# Changing a minibinder against a bacterial dioxygenase ferredoxin

The target is the ferredoxin subunit of the bacterial bifunctional 3-phenylpropionate/cinnamic acid dioxygenase.

Target sequence: MAWVQVAGLADMKEGQGVKICYLGRVVAVFLTEGELYAVDDRCTHAEASLSEGEVFDTEVECPLHGAVFDLVTGEALTFPATRPVGTYPTRVEEGKVLVQVPEDGPGSV

Starting binder: QNFQNPSRKERELEVDGFPVSVKWRPDKVAFYYKNPNGFAKARIISAKDVRTEKDLRRLAKEFVELVKVFLAAFLALLNQ

Folding the sequences together gives this model.
Amino acid sequence: MAWVQVAGLADMKEGQGVKICYLGRVVAVFLTEGELYAVDDRCTHAEASLSEGEVFDTEVECPLHGAVFDLVTGEALTFPATRPVGTYPTRVEEGKVLVQVPEDGPGSV
Amino acid sequence: QNFQNPSRKERELEVDGFPVSVKWRPDKVAFYYKNPNGFAKARIISAKDVRTEKDLRRLAKEFVELVKVFLAAFLALLNQ
């Protein structure tokens, strides 16, 4: 597991996501209601980026077919998604947003 | 102007026989539908797009049309 820098905290916007890529894994990071959340960027229903989705409280709506995920747990809350997304620990260190990401990619490139 | 509402408001509507829950936050409005079979749908919209009762009614109708499409697909999966 590695702590990867995402952005400066001052550059994060409430209700917006940003994405990072580390060893072939794409992670979406959100600031909402003063807290940071990190999940897999790829919607489990279709090829879409959750970092581009609308956020309400701790929920994010996939921009393609509108599946909603819980940013706290990764659970799929609405149809058509039925499988959760992965979640990742976050922290702030000296004004920097960090996410903890596995160092062993999905096995192969 | 402010659609009679503070930063946190909830409202229940019925559109074409579908119960719709609407929740407001300062910059977002969310529409929700859920039925006893475990089907759920939601739509999150910028609050700036919901400025009047007409906006609310139009967007709620659009949301229900979306619900109808996805509910039909969901029910088809249940009838394997």

Every structure here is a prediction, and whether a change helps, harms or preserves binding is computed rather than measured.

## Arg8→Phe

The binder's Arg8 sits in a loop and only grazes the target's Glu33 and Asp57. The Arg8→Phe change leaves predicted affinity about the same, so the starting binder remains the working design. Phe8 finds no lasting partner, and the arginine's fleeting contacts probably contribute little.

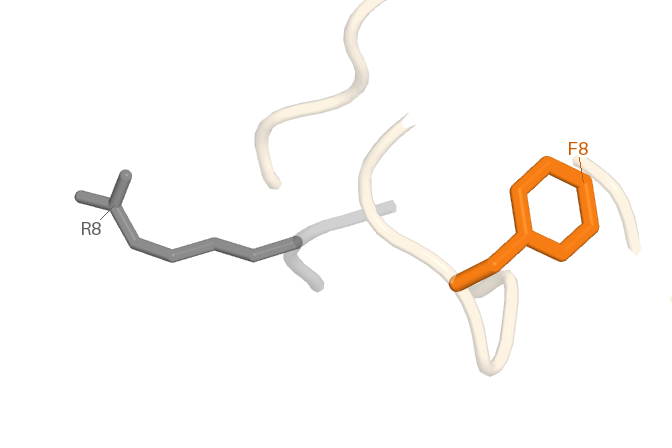
Arg8→Phe with the old binder laid onto the new pose, the old side chain gray and the new one orange; target residues, blue in the close-ups, are too distant to be drawn here. Here and below, any dashes link polar atoms that lie close in one sampled model; the description keeps to bonds found in a majority of the models.

## Phe39→Val/Lys41→Ile/Phe70→Met

On binder strand 4, Phe39 rests against the target's Phe79, and Lys41 hydrogen-bonds to the target backbone at His65, Gly66 and Phe79. The binder's helical Phe70 contacts target His65, Phe79 and Pro80. With all three altered, the modelled grip loosens, and the mutant is dropped.

Val39 hardly reaches Phe79, Ile41 merely brushes target Thr78, and Met70 keeps Phe79 and Pro80 but loses His65. Binder Ile44 also loses touch with target Val55. Both packing and hydrogen bonding diminish, and no single change can be blamed.

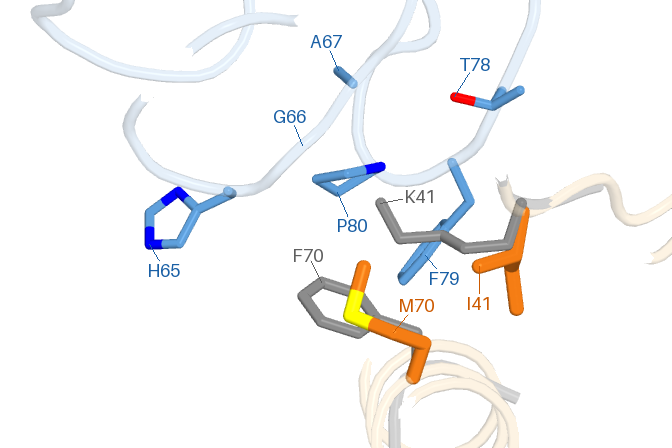
Phe70→Met and Lys41→Ile, with target His65, Gly66, Ala67, Thr78, Phe79 and Pro80.

## Trp24→Gln/Phe74→Asp/Leu77→Val

Trp24, on binder strand 2, lightly touches the target's Phe56, while Phe74 and Leu77 of the binder's helix lie against target Phe79. These changes push predicted binding sharply downward and are discarded. No reliable complex emerges. Removing two large aromatics and putting a charge beside Phe79 could harm the interface, the binder's fold or both.

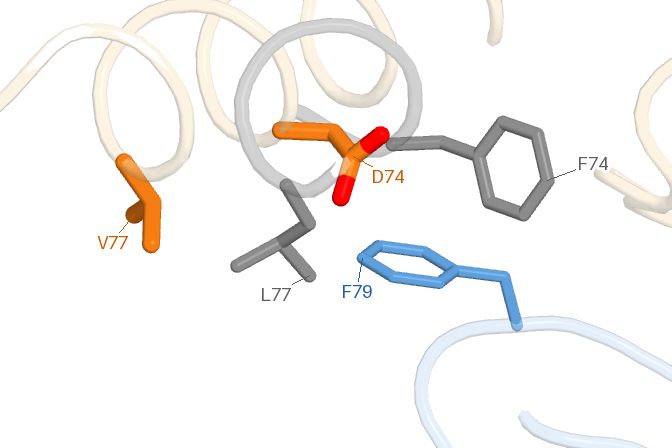
Phe74→Asp and Leu77→Val in the binder, with target Phe79.

## Arg25→Lys

Arg25, on binder strand 2, leans on the target's Phe56 and forms a salt bridge with its Asp57. With lysine in place, the target is predicted to be engaged less well, so arginine stays.

Lys25 keeps both contacts and adds a salt bridge to target Glu33, so the contacts do not explain the loss. Arginine's flat guanidinium group may suit a site beside an aromatic ring better.

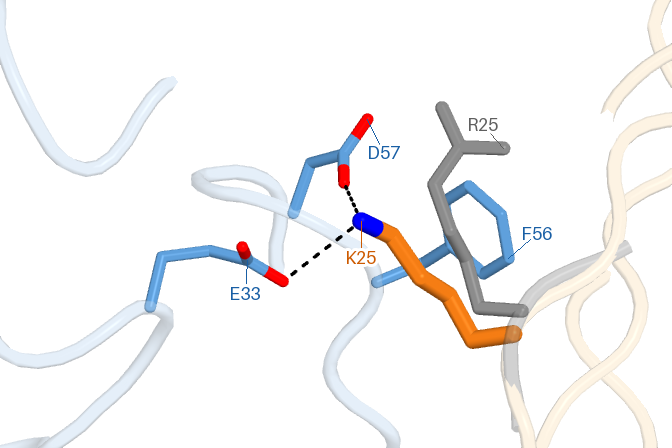
Arg25→Lys, with target Glu33, Phe56 and Asp57.

## Lys23→Asp

Lys23, on the same binder strand, also lies against the target's Phe56. Taken on its own, Lys23→Asp appears to disfavor binding strongly in the model, and it is rejected. Asp23 still touches the ring, which makes charge the likelier cause: the change brings a carboxylate to a target patch that already carries Glu54, Asp57 and Glu59.

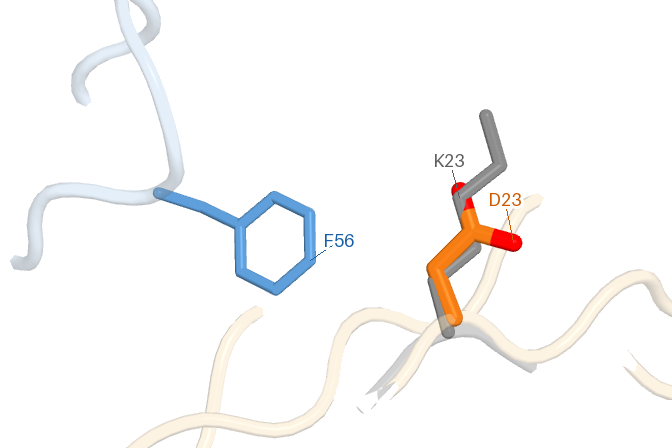
Lys23→Asp, with target Phe56.

## Phe74→Leu

The binder's Phe74 is one of several helix residues gathered around target Phe79. For leucine here, the computed verdict is weaker binding, and phenylalanine is kept. Leu74 still meets Phe79, but binder Ala73 and Leu77 no longer do. An aromatic ring at 74 may help seat the helix in a way that a smaller aliphatic side chain cannot.

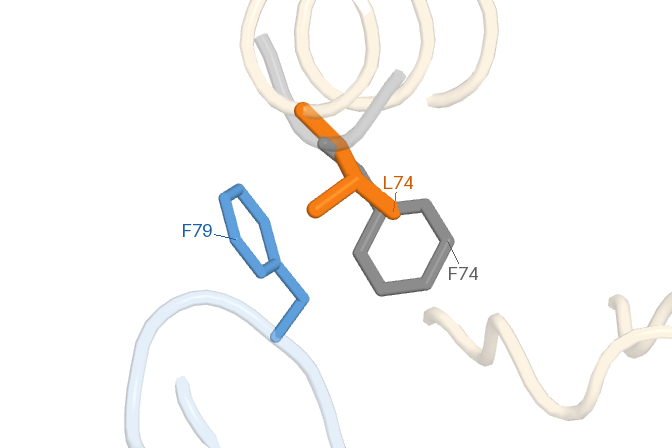
Phe74→Leu, with target Phe79.

## Leu77→Phe

One helical turn further on, the binder's Leu77 also touches target Phe79. The Leu77→Phe change does not appreciably alter predicted affinity and is not adopted. The new ring takes over the contact, while binder Ala73 loses its own. This position seems to accept either large hydrophobic residue.

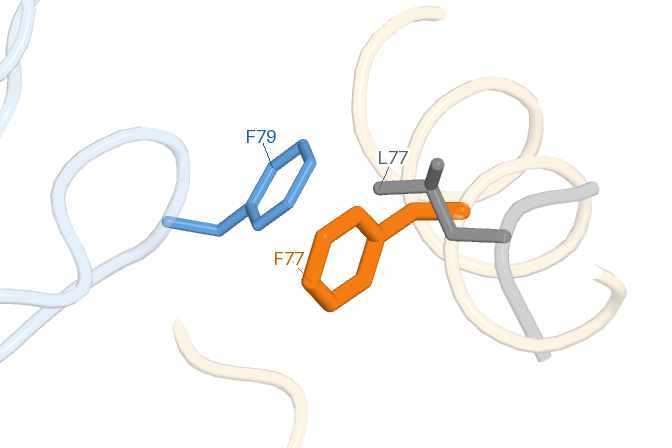
Binder Leu77→Phe, with target Phe79.

## Ile44→Ala

Ile44, on binder strand 4, nestles against the target's Glu54, Val55 and Phe56, and its backbone hydrogen-bonds to target Glu61. Once it is trimmed to alanine, the predicted grip is greatly loosened, so isoleucine stays.

The mutant has no trustworthy bound pose. Alanine can offer the same backbone hydrogen bond, so the loss probably comes from removing the bulky side chain that fills this site.

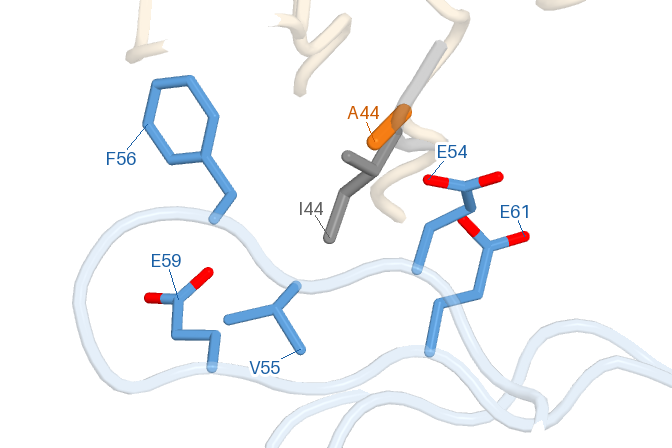
Ile44→Ala laid onto the working design's pose, with target Glu54, Val55, Phe56, Glu59 and Glu61.

## Phe70→Ile

The binder's Phe70 spans the target's His65, Phe79 and Pro80. Isoleucine here drives computed binding far downward and is set aside. Ile70 reaches only Phe79, and binder Ala73 loses contact with that ring. Hydrophobicity alone is evidently not enough, and a side chain branched at its β-carbon may fit this helical site poorly.

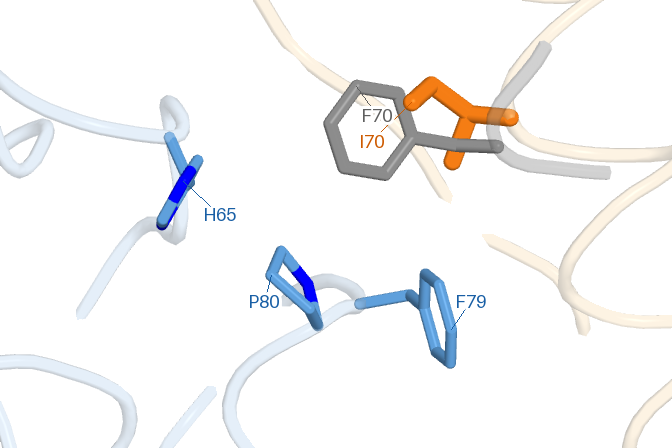
Phe70→Ile, with target His65, Phe79 and Pro80.

## Lys28→Arg

Lys28, on binder strand 3, forms a salt bridge with target Glu54, hydrogen-bonds to the backbone of target Val55 and rests on target Phe56. With arginine in its place, the mutant is expected to engage the target less well than the working design, which keeps lysine.

Arg28 preserves the salt bridge and packing but loses the backbone hydrogen bond. Lysine's compact amino group probably fits where the broader guanidinium cannot.

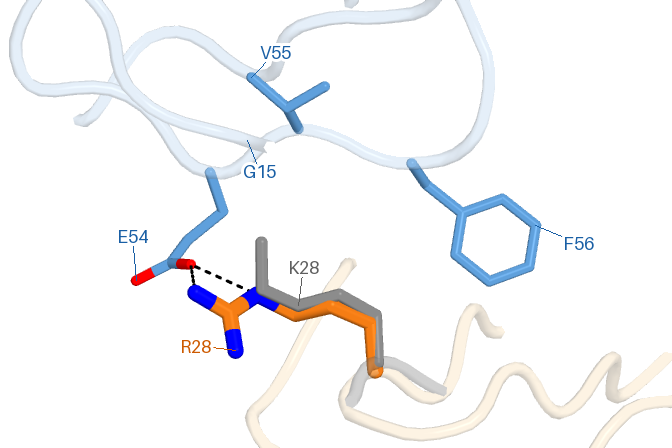
Lys28→Arg, with target Gly15, Glu54, Val55 and Phe56.

## Ala40→Lys

Ala40, on binder strand 4, touches the target's Thr78 and shares a backbone-to-backbone hydrogen bond with its Phe79. By itself, Ala40→Lys is predicted to favor binding, and this mutant becomes the working design.

Lys40 makes the same contacts, so no new interaction accounts for the gain. The longer side chain may cover Thr78 more fully, or its positive charge may complement this acidic target.

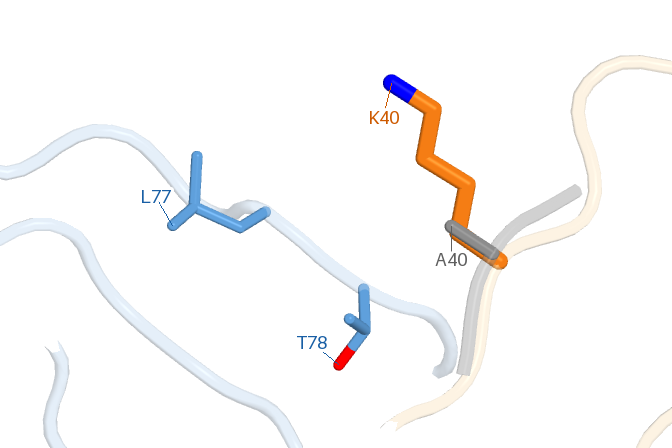
Ala40→Lys, with the target's Leu77 and Thr78.

## Ala73→Ile

In the working design, the binder's helical Ala73 only just reaches target Phe79. The computed call on isoleucine is no real difference, so the working design stands. Ile73 does settle against the ring, but extra packing on an already well-covered residue seems to add little.

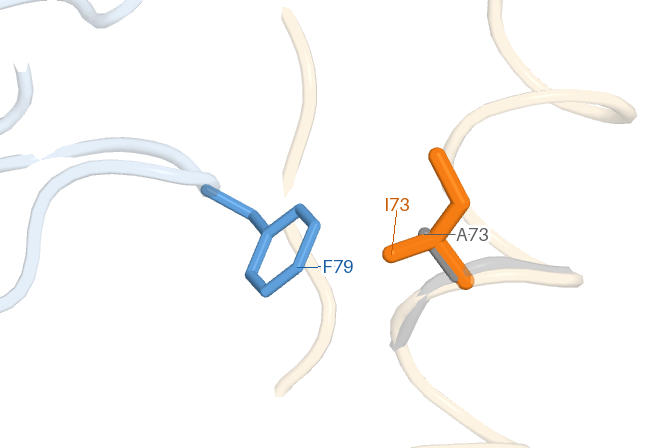
Ala73→Ile, with target Phe79.

## Lys28→Arg/Val29→Ala/Arg43→Met

Binder Lys28 contacts target Glu54, Val55 and Phe56, and its neighbor Val29 skims Phe56. On binder strand 4, Arg43 forms a salt bridge with target Glu61. Together, the changes greatly decrease predicted affinity and are not kept.

No dependable pose is found. Lys28→Arg was already unfavorable alone, and losing a salt bridge and shrinking a strand residue may compound the harm.

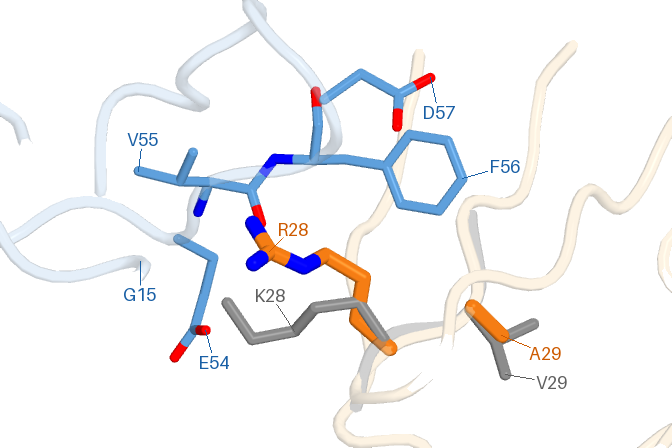
Lys28→Arg and Val29→Ala laid onto the working design's pose, with target Gly15, Glu54, Val55, Phe56 and Asp57.

## Lys28→Ile/Ile44→Asn/Phe70→Arg

The binder's Lys28 and Ile44 both contact the target's Glu54–Phe56 stretch, and Ile44 also meets target Glu61. Binder Phe70 covers target His65, Phe79 and Pro80. With all three replaced, the modelled hold is much weaker, and the mutant is abandoned.

The complex cannot be placed with confidence. Each position has already proved sensitive to a single change, so any of the three could contribute.

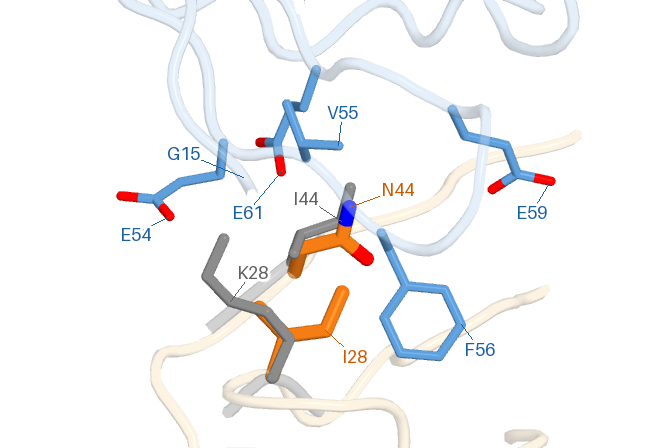
Ile44→Asn and Lys28→Ile laid onto the working design's pose, with target Gly15, Glu54, Val55, Phe56, Glu59 and Glu61.

## Phe70→Val

This mutant changes only the binder's Phe70, the ring lying across target His65, Phe79 and Pro80. Predicted binding falls steeply, and phenylalanine remains. Val70 touches only Phe79, and binder Lys40 loses its packing against target Thr78. Valine is β-branched like isoleucine, which supports the idea that this shape is a poor fit.

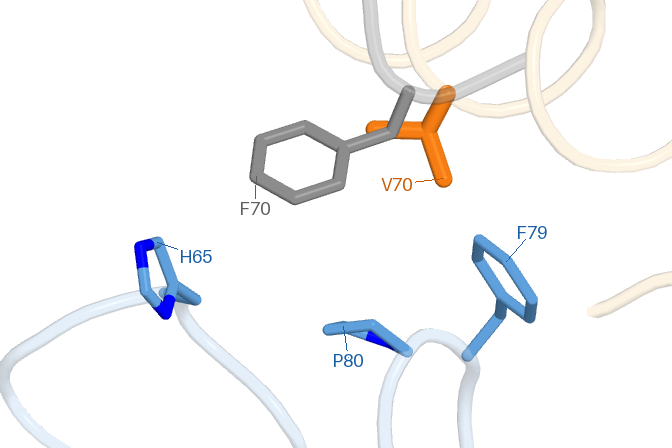
Phe70→Val, with target His65, Phe79 and Pro80.

## Arg43→His/Thr52→Asn/Ala73→Ile

Binder Arg43 pairs with target Glu61, Thr52 sits in a binder loop without a regular target partner, and binder Ala73 grazes target Phe79. With these changes in place, the target is predicted to be engaged better, and all three enter the working design.

His43 trades the salt bridge for a hydrogen bond and packing against Glu61. Asn52 stays clear of the target, and Ile73 lies against Phe79. Since Ala73→Ile was neutral alone, His43 is a plausible source of the gain, but no mutant isolates it, and the changes may act together.

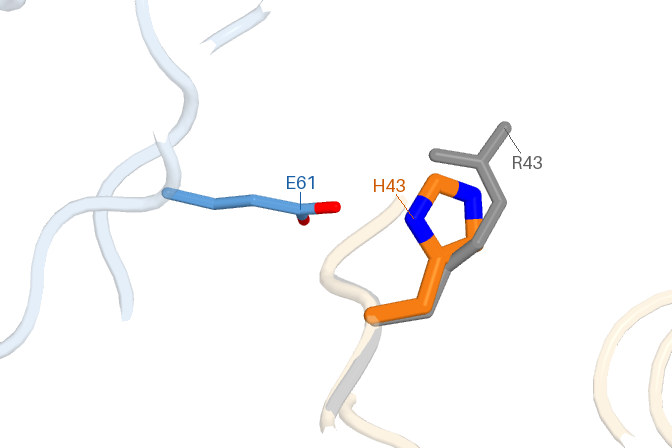
Arg43→His, with target Glu61.

## Asn37→Glu/Phe70→Asp/Phe74→Tyr

Asn37 lies in a binder loop with no persistent target contact. Binder Phe70 and Phe74 both touch target Phe79, with Phe70 also reaching target His65 and Pro80. As a set, the changes appear roughly neutral for predicted binding, and the working design is retained.

Glu37 has no steady partner, Tyr74 keeps a ring against Phe79, and Asp70 touches only Phe79. Binder Lys41 loses its hydrogen bonds to the target backbone at His65, Gly66 and Phe79. The contacts do not explain why such losses are tolerated. The companion changes or the updated working design may compensate, so Phe70 is not indispensable in every setting.

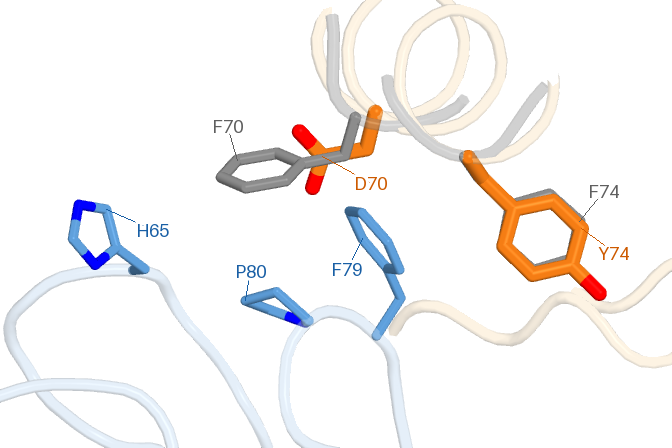
Phe70→Asp and Phe74→Tyr, with target His65, Phe79 and Pro80.

## Ala30→Val/Tyr32→Asn/Phe39→Lys

On binder strand 3, Ala30 sits against target Phe56 and Tyr32 hydrogen-bonds to target Glu59. Binder Phe39 touches target Phe79. The computed verdict on this trio is far weaker binding, and it is discarded.

No convincing complex results. Valine may crowd Phe56, asparagine may fall short of Glu59, and lysine removes a ring from beside Phe79, but these effects cannot be separated.

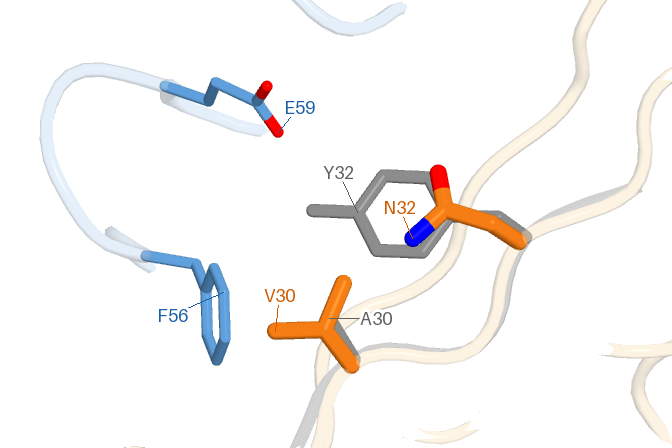
Tyr32→Asn and Ala30→Val laid onto the working design's pose, with target Phe56 and Glu59.

## Ala42→Asp

Ala42, on binder strand 4, makes glancing contact with the target's Glu61, Gly66, Val68 and Thr78. The Ala42→Asp change markedly decreases predicted affinity and is rejected.

Asp42 presses against Val68 and Thr78, with its negative charge close to target Glu59. Binder Tyr32 loses its hydrogen bond to Glu59, and binder Lys41 its packing against target Phe79. Repulsion in a confined space is the likely cause, a reminder that a lightly touching residue is not always free to change.

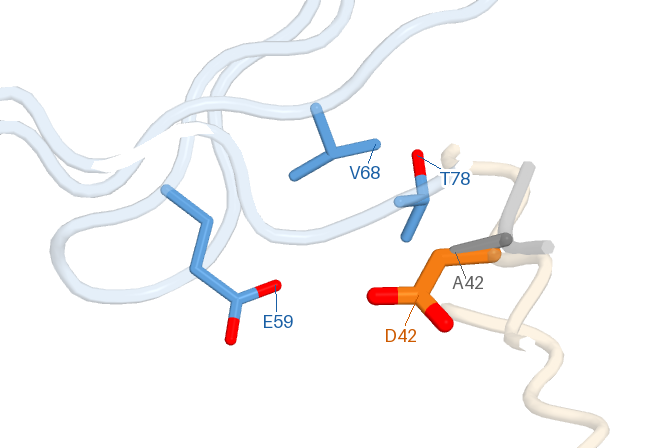
Ala42→Asp, with target Glu59, Val68 and Thr78.

## The resulting design

The best design overall carries Ala40→Lys/Arg43→His/Thr52→Asn/Ala73→Ile. It is predicted to bind better than the starting binder, with a confidently modelled interface in which the unchanged binder Arg8 also forms a salt bridge with target Glu33.

Final binder: QNFQNPSRKERELEVDGFPVSVKWRPDKVAFYYKNPNGFKKAHIISAKDVRNEKDLRRLAKEFVELVKVFLAIFLALLNQ

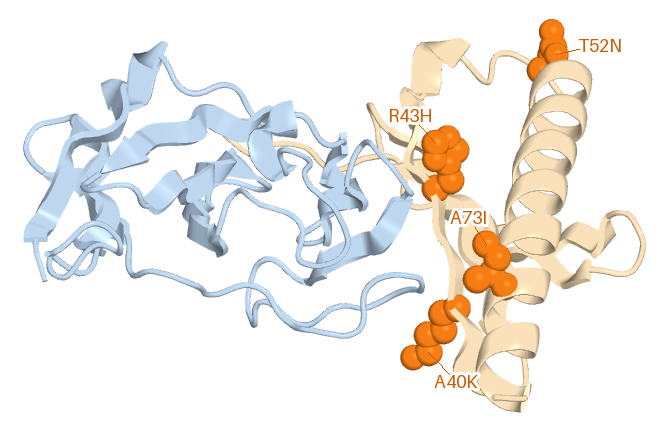
The whole final complex, with the target pale blue, the binder pale orange and the side chains that differ from the start as orange spheres.

## What this target wants from a binder

The predictions favor a binder that covers two target rings, Phe56 and Phe79, and complements the acidic residues nearby.

Around the target's Phe56, they favor bulky, hydrophobic Ile44 and the basic Lys23, Arg25 and Lys28 on the binder, alongside Ala30 and Tyr32. The exact side chain matters, since exchanging lysine and arginine at either 25 or 28 weakens predicted binding.

Around the target's Phe79, they favor a hydrophobic cluster of binder residues 39, 70, 73, 74 and 77. Position 74 does best with an aromatic ring, while 73 accepts alanine or isoleucine and 77 leucine or phenylalanine. Phenylalanine is the best-supported choice at 70, although aspartate is tolerated in one combination.

Between the rings, binder strand 4 hydrogen-bonds to the target through Lys41 and the backbone at 40 and 44. Lysine is preferred to alanine at 40, and His43 suits target Glu61 as part of a favorable combination.

The predictions argue against aspartate at binder positions 23 and 42, β-branched residues at 70, and trimming Ile44. An added contact alone is no assurance of better predicted binding.